A methionine juts from a loop of the Paracoccus anti-sigma factor antagonist, offering a flexible, nonpolar side chain to the nanobody modelled against it. The surrounding site combines loops, helices and a strand.

Target sequence: MFRITRPAAGRSCEIRLRTGRLTATNATAFRDQVYDLIDQGEDRLVVDLAAVDFIDSTAISALVGVLKRLGMRGEIVLCGLSGSVAGMFRITRMDKVFPVFADCAAASAALRGRS

Starting nanobody: EVQLVESGGGVVQPGGSLRLSCAASGFELEDYYMYWYRQAAGIERELIASILPGGFIGYVKSVKGRFTISRDNSENTMYLQMNSLRAEDTGLYYCAKRPHGWSIPSPNYFFRPDYWGQGTLVTVSS

Here is the predicted structure of the unmutated complex.
Amino acid sequence: MFRITRPAAGRSCEIRLRTGRLTATNATAFRDQVYDLIDQGEDRLVVDLAAVDFIDSTAISALVGVLKRLGMRGEIVLCGLSGSVAGMFRITRMDKVFPVFADCAAASAALRGRS
Amino acid sequence: EVQLVESGGGVVQPGGSLRLSCAASGFELEDYYMYWYRQAAGIERELIASILPGGFIGYVKSVKGRFTISRDNSENTMYLQMNSLRAEDTGLYYCAKRPHGWSIPSPNYFFRPDYWGQGTLVTVSS
Repeated sequence: MFRITRPAAGRSCEIRLRTGRLTATNATAFRDQVYDLIDQGEDRLVVDLAAVDFIDSTAISALVGVLKRLGMRGEIVLCGLSGSVAGMFRITRMDKVFPVFADCAAASAALRGRS
Repeated sequence: EVQLVESGGGVVQPGGSLRLSCAASGFELEDYYMYWYRQAAGIERELIASILPGGFIGYVKSVKGRFTISRDNSENTMYLQMNSLRAEDTGLYYCAKRPHGWSIPSPNYFFRPDYWGQGTLVTVSS
């Protein structure tokens, strides 16, 4: 399964996946929970995929939905991608769409530079 | 060598239309976040429209519904169709390119354009 962990209000929102797989079985639920955060005013998202070792195209589509929901003024960045997960982004060409950082500290620093 | 060359600016009356072009070389335009900015005299550059890899498009409120960003990947050219022009649209219009997140380790470079065109002037006056 996965959990969304929200660190501090009013700043970047860190979303840490707690599941090894993000796929058709849980991707829509993940997307909908992130939609709720965006609707509450979160517009700077860090998605930590360090625990995730497998994603499918449904997971990618869920992240695209989040990107679309955020709009031009919102930002989403990813961190902690394993080699297999990064490979899925490359195959789908989503490595050109989603900014990816080695760890959440770098991702959070990037978002602070934006605010 | 990366280059961005804007064209299509000119003088037009209020309510008129112009189409700006941004010809890109040295990279594939469809692979990068691309932006239109404008700058009125005495004001900082303002982001007005974006087109991302995969065709995701955004606008600021002041131009939404009047301006249309697009690209032609075979010509490696981005466009801004500007309709219903107003006096406040007067300014220098720039296209700009942002690097990939995978290409730049520094957070400061990630969210700033790394290349800009020279700008093309749009004047809306009666």

All structures and binding effects here are computed, and only experiments could confirm them. Numbering runs sequentially along each chain, without an antibody scheme. Each design is made from, and compared with, the best so far, called the reference.

## Design 1: position 111

Problem: What does F to Y at position 111, in CDR3, do?

Solution: It is predicted to diminish binding. Binder F111 rests against target E75, V77, A110, L111 and R114, whereas the mutant has no reliably modelled pose. The added hydroxyl may be costly to bury in this largely nonpolar patch.

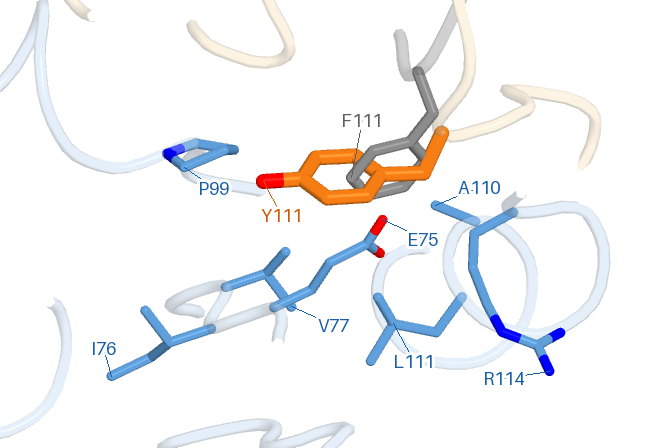
F to Y at position 111, with the old side chain gray, the new one orange, and target residues including V77, A110 and L111 blue. The close-ups each come from a single predicted structure, whose polar contacts are dashed; the text counts only contacts that most of the models share.

## Design 2: position 56

Problem: How does F to W at position 56, in CDR2, fare?

Solution: The design underperforms badly in silico. Binder F56 nestles among target V64, L67, K68 and V97. The mutant cannot be placed with confidence, perhaps because the larger indole does not fit this mostly helical surface.

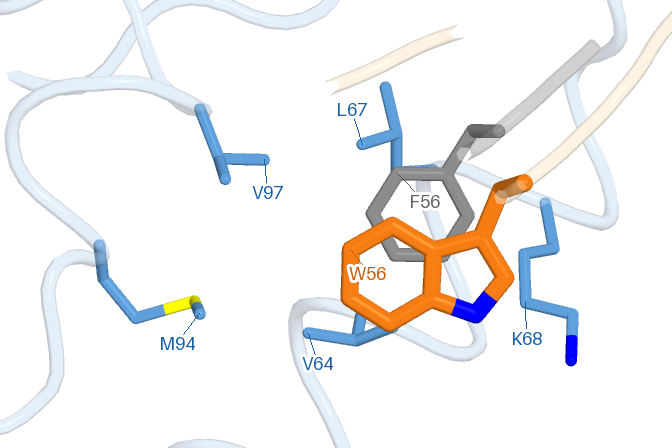
F to W at position 56, beside target V64, L67, K68 and V97.

## Design 3: position 59

Problem: What follows from Y to M at position 59, in CDR2?

Solution: The mutation is predicted to boost binding and enters the reference. Both side chains merely graze target M72, so the contacts do not explain the gain.

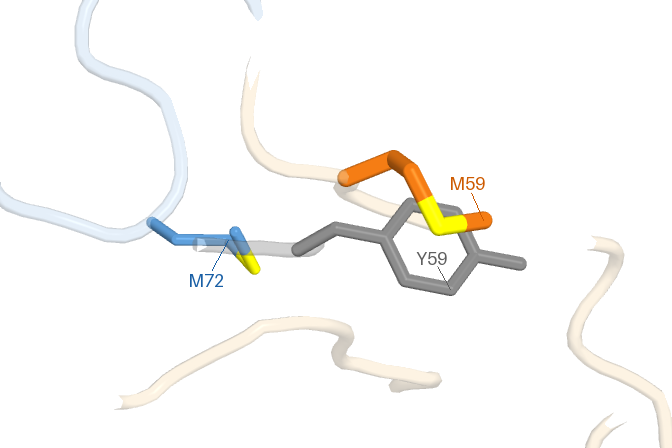
Y to M at position 59, near target M72.

## Design 4: position 101

Problem: What is the effect of G to R at position 101, in CDR3?

Solution: Predicted binding diminishes sharply. Binder G101 brushes target P99 and V100, and no dependable pose emerges with arginine. A long, charged side chain may be hard to accommodate so near the target loop.

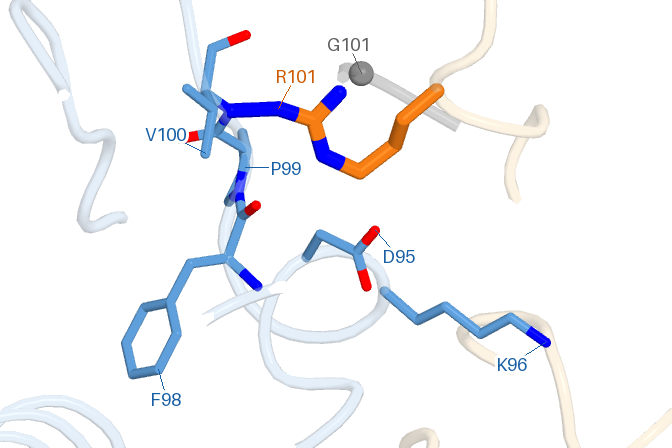
G to R at position 101, with target F98, P99 and V100.

## Design 5: position 107

Problem: How does P to L at position 107, in CDR3, compare?

Solution: It greatly underperforms the reference in silico. Binder P107 lightly touches target A109 and A110 here, and the mutant's placement is uncertain. Proline restricts the backbone, so it may shape CDR3 while staying compact beside the helix.

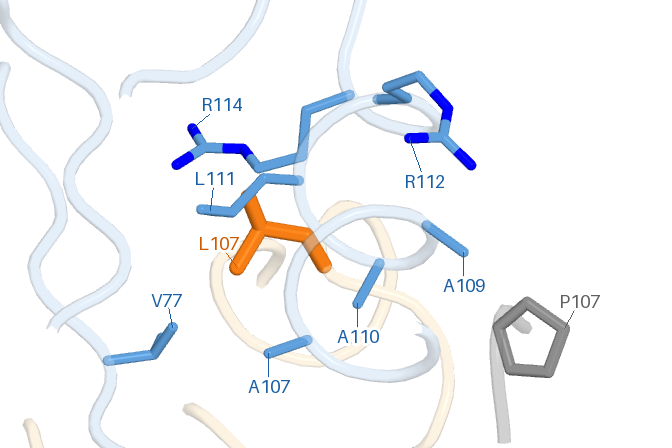
P to L at position 107, laid onto the earlier design's pose, near target A109 and A110.

## Design 6: position 53

Problem: What happens with P to R at position 53, in CDR2?

Solution: This is predicted to diminish binding severely. Binder P53 lies against target K96, while the arginine design finds no convincing pose. Repulsion from the lysine, extra bulk or a loosened CDR2 could each contribute.

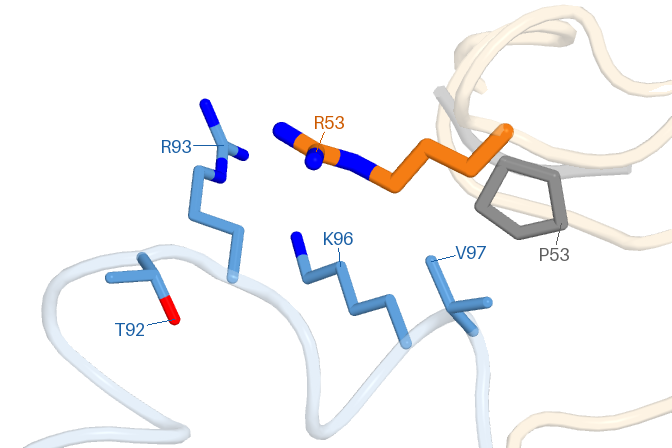
P to R at position 53, with target R93, K96 and V97.

## Design 7: position 33

Problem: What comes of Y to F at position 33, in CDR1?

Solution: In silico, the design underperforms by a wide margin. Binder Y33 presses on target V97 and hydrogen-bonds to its backbone. Phenylalanine lacks only the hydroxyl yet yields no trustworthy pose, suggesting that this bond anchors the interface.

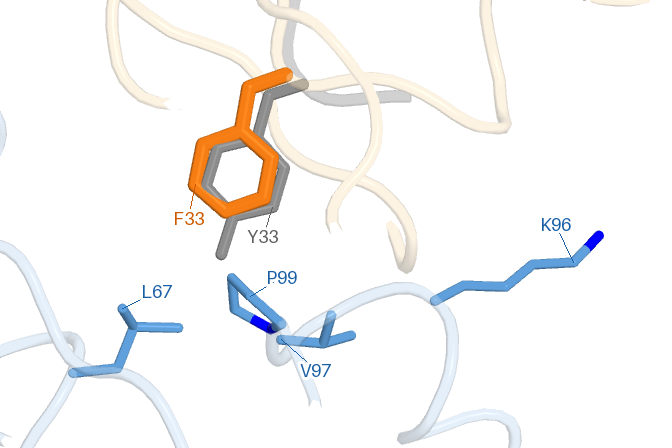
Y to F at position 33, beside target K96, V97 and P99.

## Design 8: position 103

Problem: Where does S to L at position 103, in CDR3, lead?

Solution: The design outperforms the reference in silico and replaces it. Either residue makes a backbone hydrogen bond with target V100, but neighboring binder I104 now also leans on V100 and bonds, backbone to backbone, with target A102. Leucine may favor a loop shape that aligns the two chains.

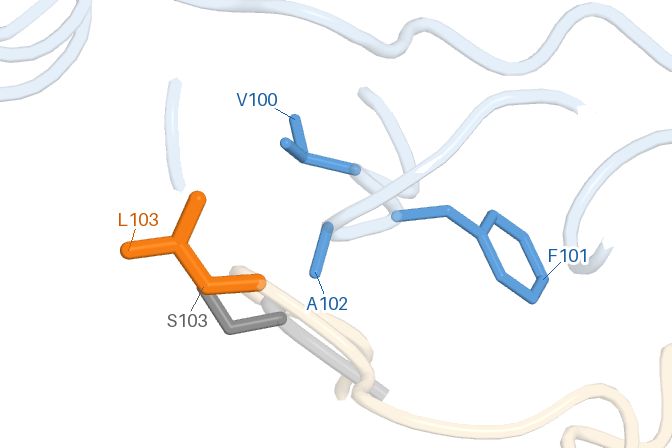
S to L at position 103, alongside target V100, F101 and A102.

## Design 9: position 98

Problem: What does R to H at position 98, in CDR3, change?

Solution: It is predicted to diminish binding greatly. Binder R98 forms a salt bridge with target E75, and the mutant has no secure pose. Histidine, shorter and mostly neutral, probably cannot maintain that pairing.

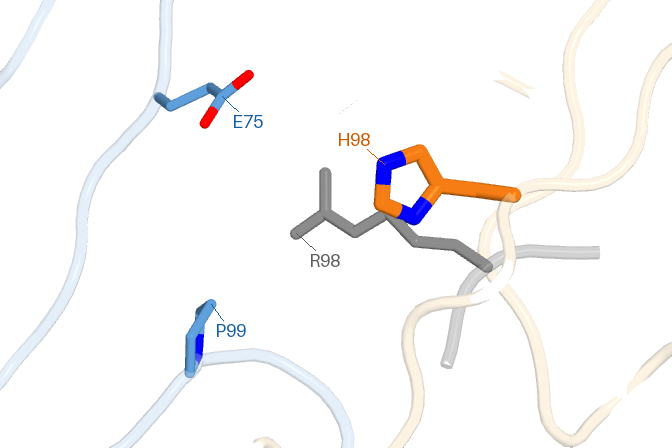
R to H at position 98, with target E75 and P99.

## Design 10: position 112

Problem: How does R to D at position 112, in CDR3, turn out?

Solution: The charge reversal is predicted to boost binding and is carried forward. Neither residue keeps steady contact with the target, leaving the gain unexplained by contacts. An effect on loop shape or overall charge is possible.

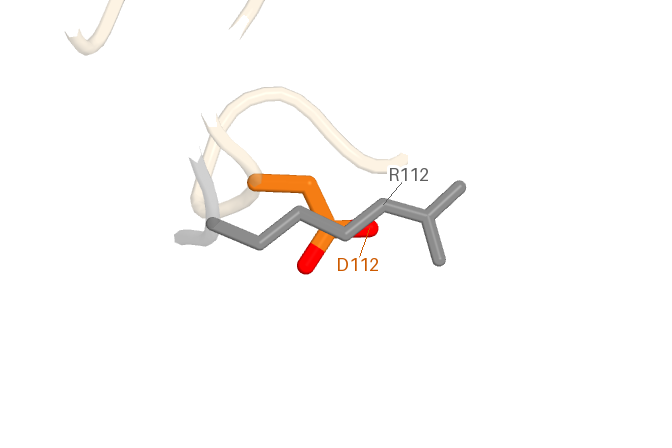
R to D at position 112, with no target residue close enough to be drawn.

## Design 11: position 102

Problem: What results from W to Q at position 102, in CDR3?

Solution: The design underperforms heavily in silico. Binder W102 spreads across target A86, F89, R90, D95 and V100, whereas glutamine only skims V100. Binder L103 and I104 also lose their hold on V100, although binder F111 gains contact with target P99. The broad indole probably both fills this patch and steadies the adjoining backbone pairing.

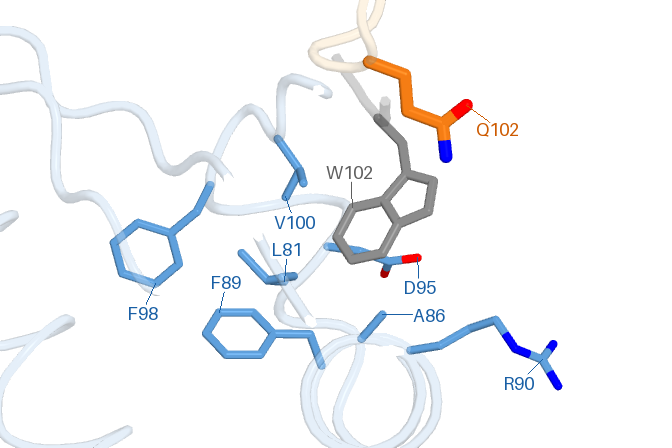
W to Q at position 102, among target A86, F89, R90, D95 and V100.

## Design 12: position 104

Problem: How does I to Y at position 104, in CDR3, perform?

Solution: Binding is predicted to diminish steeply. The backbone bonds to target V100 and A102 survive, as does contact with target F101. However, side-chain packing against V100 disappears, and binder P107 loses target A110. Branched isoleucine seems to fit where a long aromatic side chain shifts the loop.

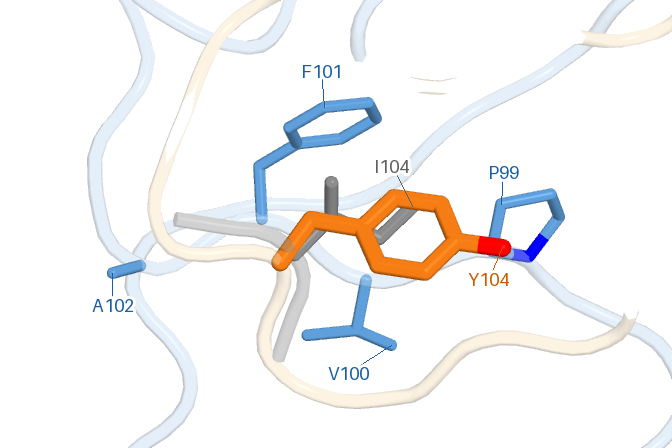
I to Y at position 104, beside target V100, F101 and A102.

## Design 13: position 101

Problem: What does G to V at position 101, in CDR3, do?

Solution: Predicted binding is essentially unchanged, so the reference keeps glycine. Valine retains the backbone bond that glycine now makes with target V100 and adds packing against target P99 and F101, while binder L103 gains side-chain contact with V100. Meanwhile, binder I104 loses its bond and packing with V100, and binder P107 loses target A109. Gains and losses appear to cancel.

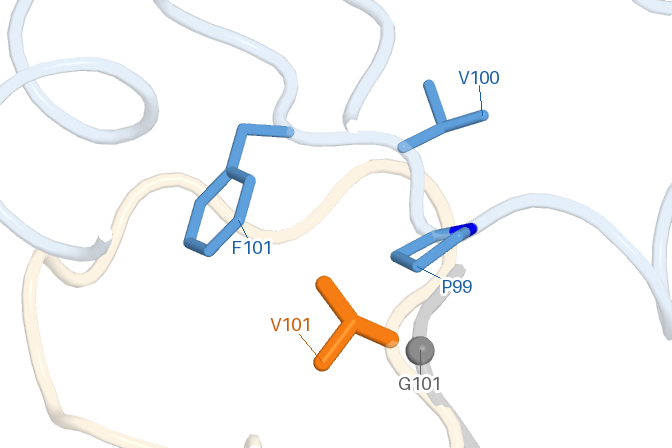
G to V at position 101, with target P99, V100 and F101.

## Design 14: position 107

Problem: What follows from P to I at position 107, in CDR3?

Solution: The mutation is predicted to diminish binding strongly. Binder P107 now sits against target A106, A109 and A110, and isoleucine loses A106. Since leucine also fares poorly, proline's compact, rigid ring probably matters more than hydrophobicity alone.

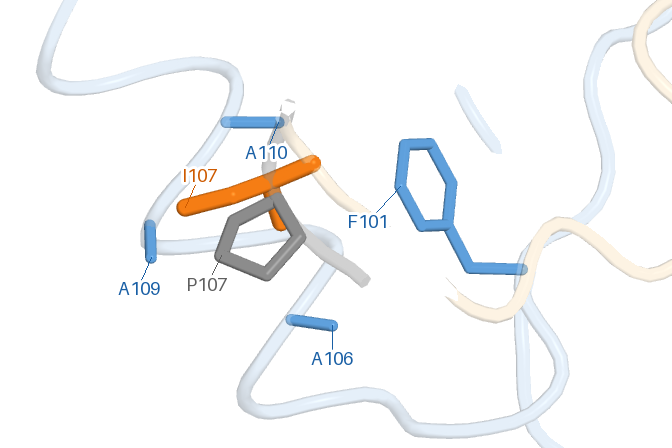
P to I at position 107, facing target A106, A109 and A110.

## Design 15: position 103

Problem: How does L to G at position 103, in CDR3, compare?

Solution: It underperforms in silico. The backbone bond with target V100 persists, but binder I104 no longer packs against that valine. As with serine, the effect shows in the neighbor, which flexible glycine may position less well than leucine does.

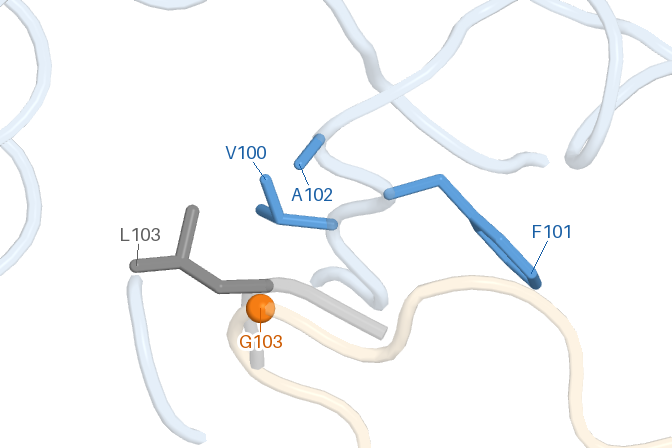
L to G at position 103, near target V100, F101 and A102.

## Design 16: position 111

Problem: What happens with F to E at position 111, in CDR3?

Solution: Predicted binding diminishes drastically. Binder F111 contacts target E75, V77, F101, A110 and L111 in this reference, and the mutant cannot be positioned reliably. Glutamate probably sacrifices nonpolar packing while bringing a like charge toward E75.

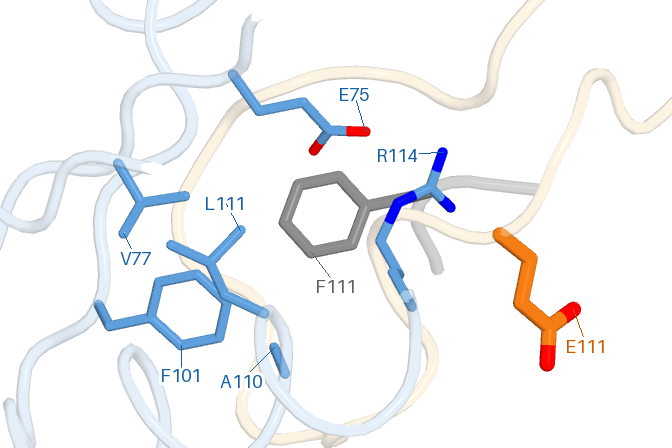
F to E at position 111, among target E75, V77, F101 and L111.

## Design 17: position 50

Problem: What is the effect of S to Y at position 50, in CDR2?

Solution: The design underperforms severely in silico. Both residues touch target M72, but with tyrosine, binder F56 loses contact with target V97. The bulky ring may crowd the interface and displace nearby packing.

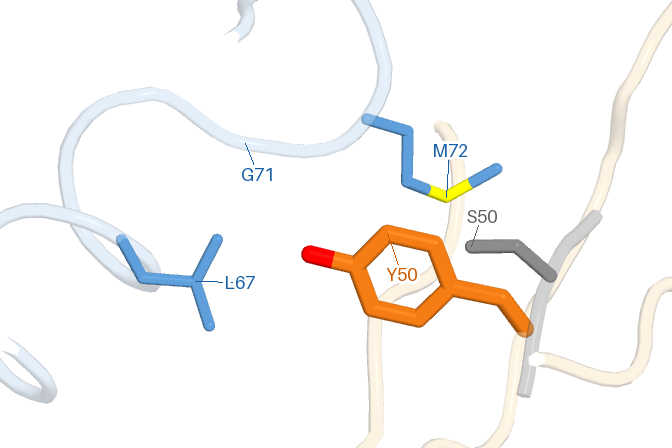
S to Y at position 50, with target L67, G71 and M72.

## Design 18: position 50

Problem: How does S to M at position 50 fare?

Solution: It is predicted to diminish binding, though less than tyrosine does. Methionine keeps serine's contact with target M72, but binder framework residue V60 loses its own. Together, the two mutations suggest that space here is limited.

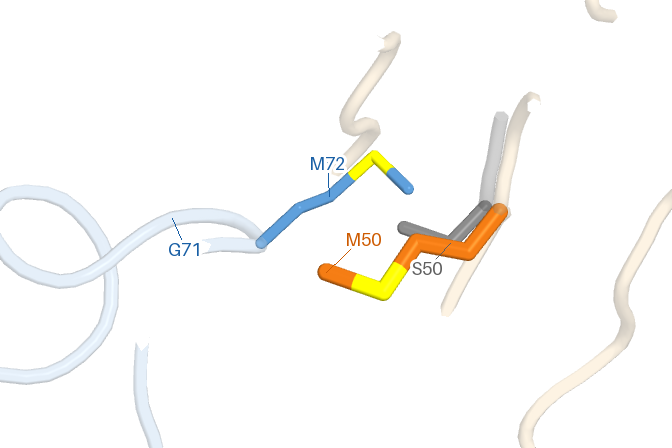
S to M at position 50, beside target G71 and M72.

## What the predictions favor

The best design is design 10, which combines Y to M at position 59, S to L at position 103 and R to D at position 112. It far outperforms the starting nanobody in silico, and its interface is modelled with confidence.

Final nanobody: EVQLVESGGGVVQPGGSLRLSCAASGFELEDYYMYWYRQAAGIERELIASILPGGFIGMVKSVKGRFTISRDNSENTMYLQMNSLRAEDTGLYYCAKRPHGWLIPSPNYFFDPDYWGQGTLVTVSS

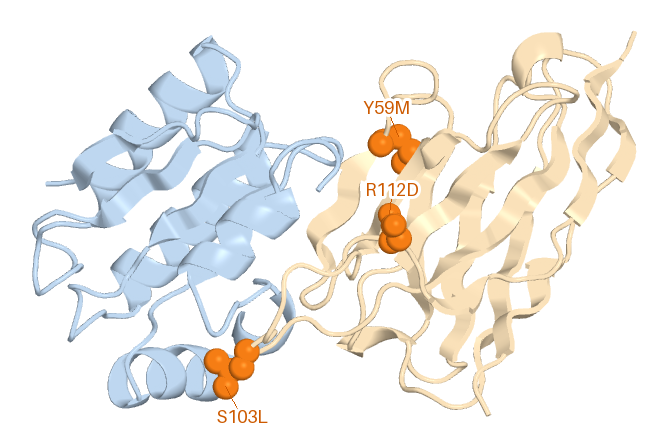
The whole final complex, with the target pale blue, the binder pale orange and the side chains that differ from the start as orange spheres.

The predictions favor a CDR3 that pairs its backbone with target V100 and A102 and surrounds that pairing with well-fitted nonpolar side chains. On the binder, that means a broad aromatic at W102, a branched aliphatic at I104, a rigid ring at P107 and a plain phenyl at F111. Leucine at binder position 103 appears to support this arrangement, while position 101 accepts glycine or valine.

Elsewhere, the predictions favor the hydroxyl of binder Y33 for the target V97 backbone, the charge and reach of binder R98 for target E75, binder P53 against target K96, binder F56 on the helix bearing target V64, and a small binder S50 beside target M72. Binder M59 and D112 help in silico for reasons the contacts leave open.

The changes predicted to hurt, and so worth avoiding, are extra bulk at binder positions 50, 56 and 104, arginine at 53 or 101, polar replacements at 102 or 111, glycine at 103, and swapping proline 107 for a larger aliphatic residue.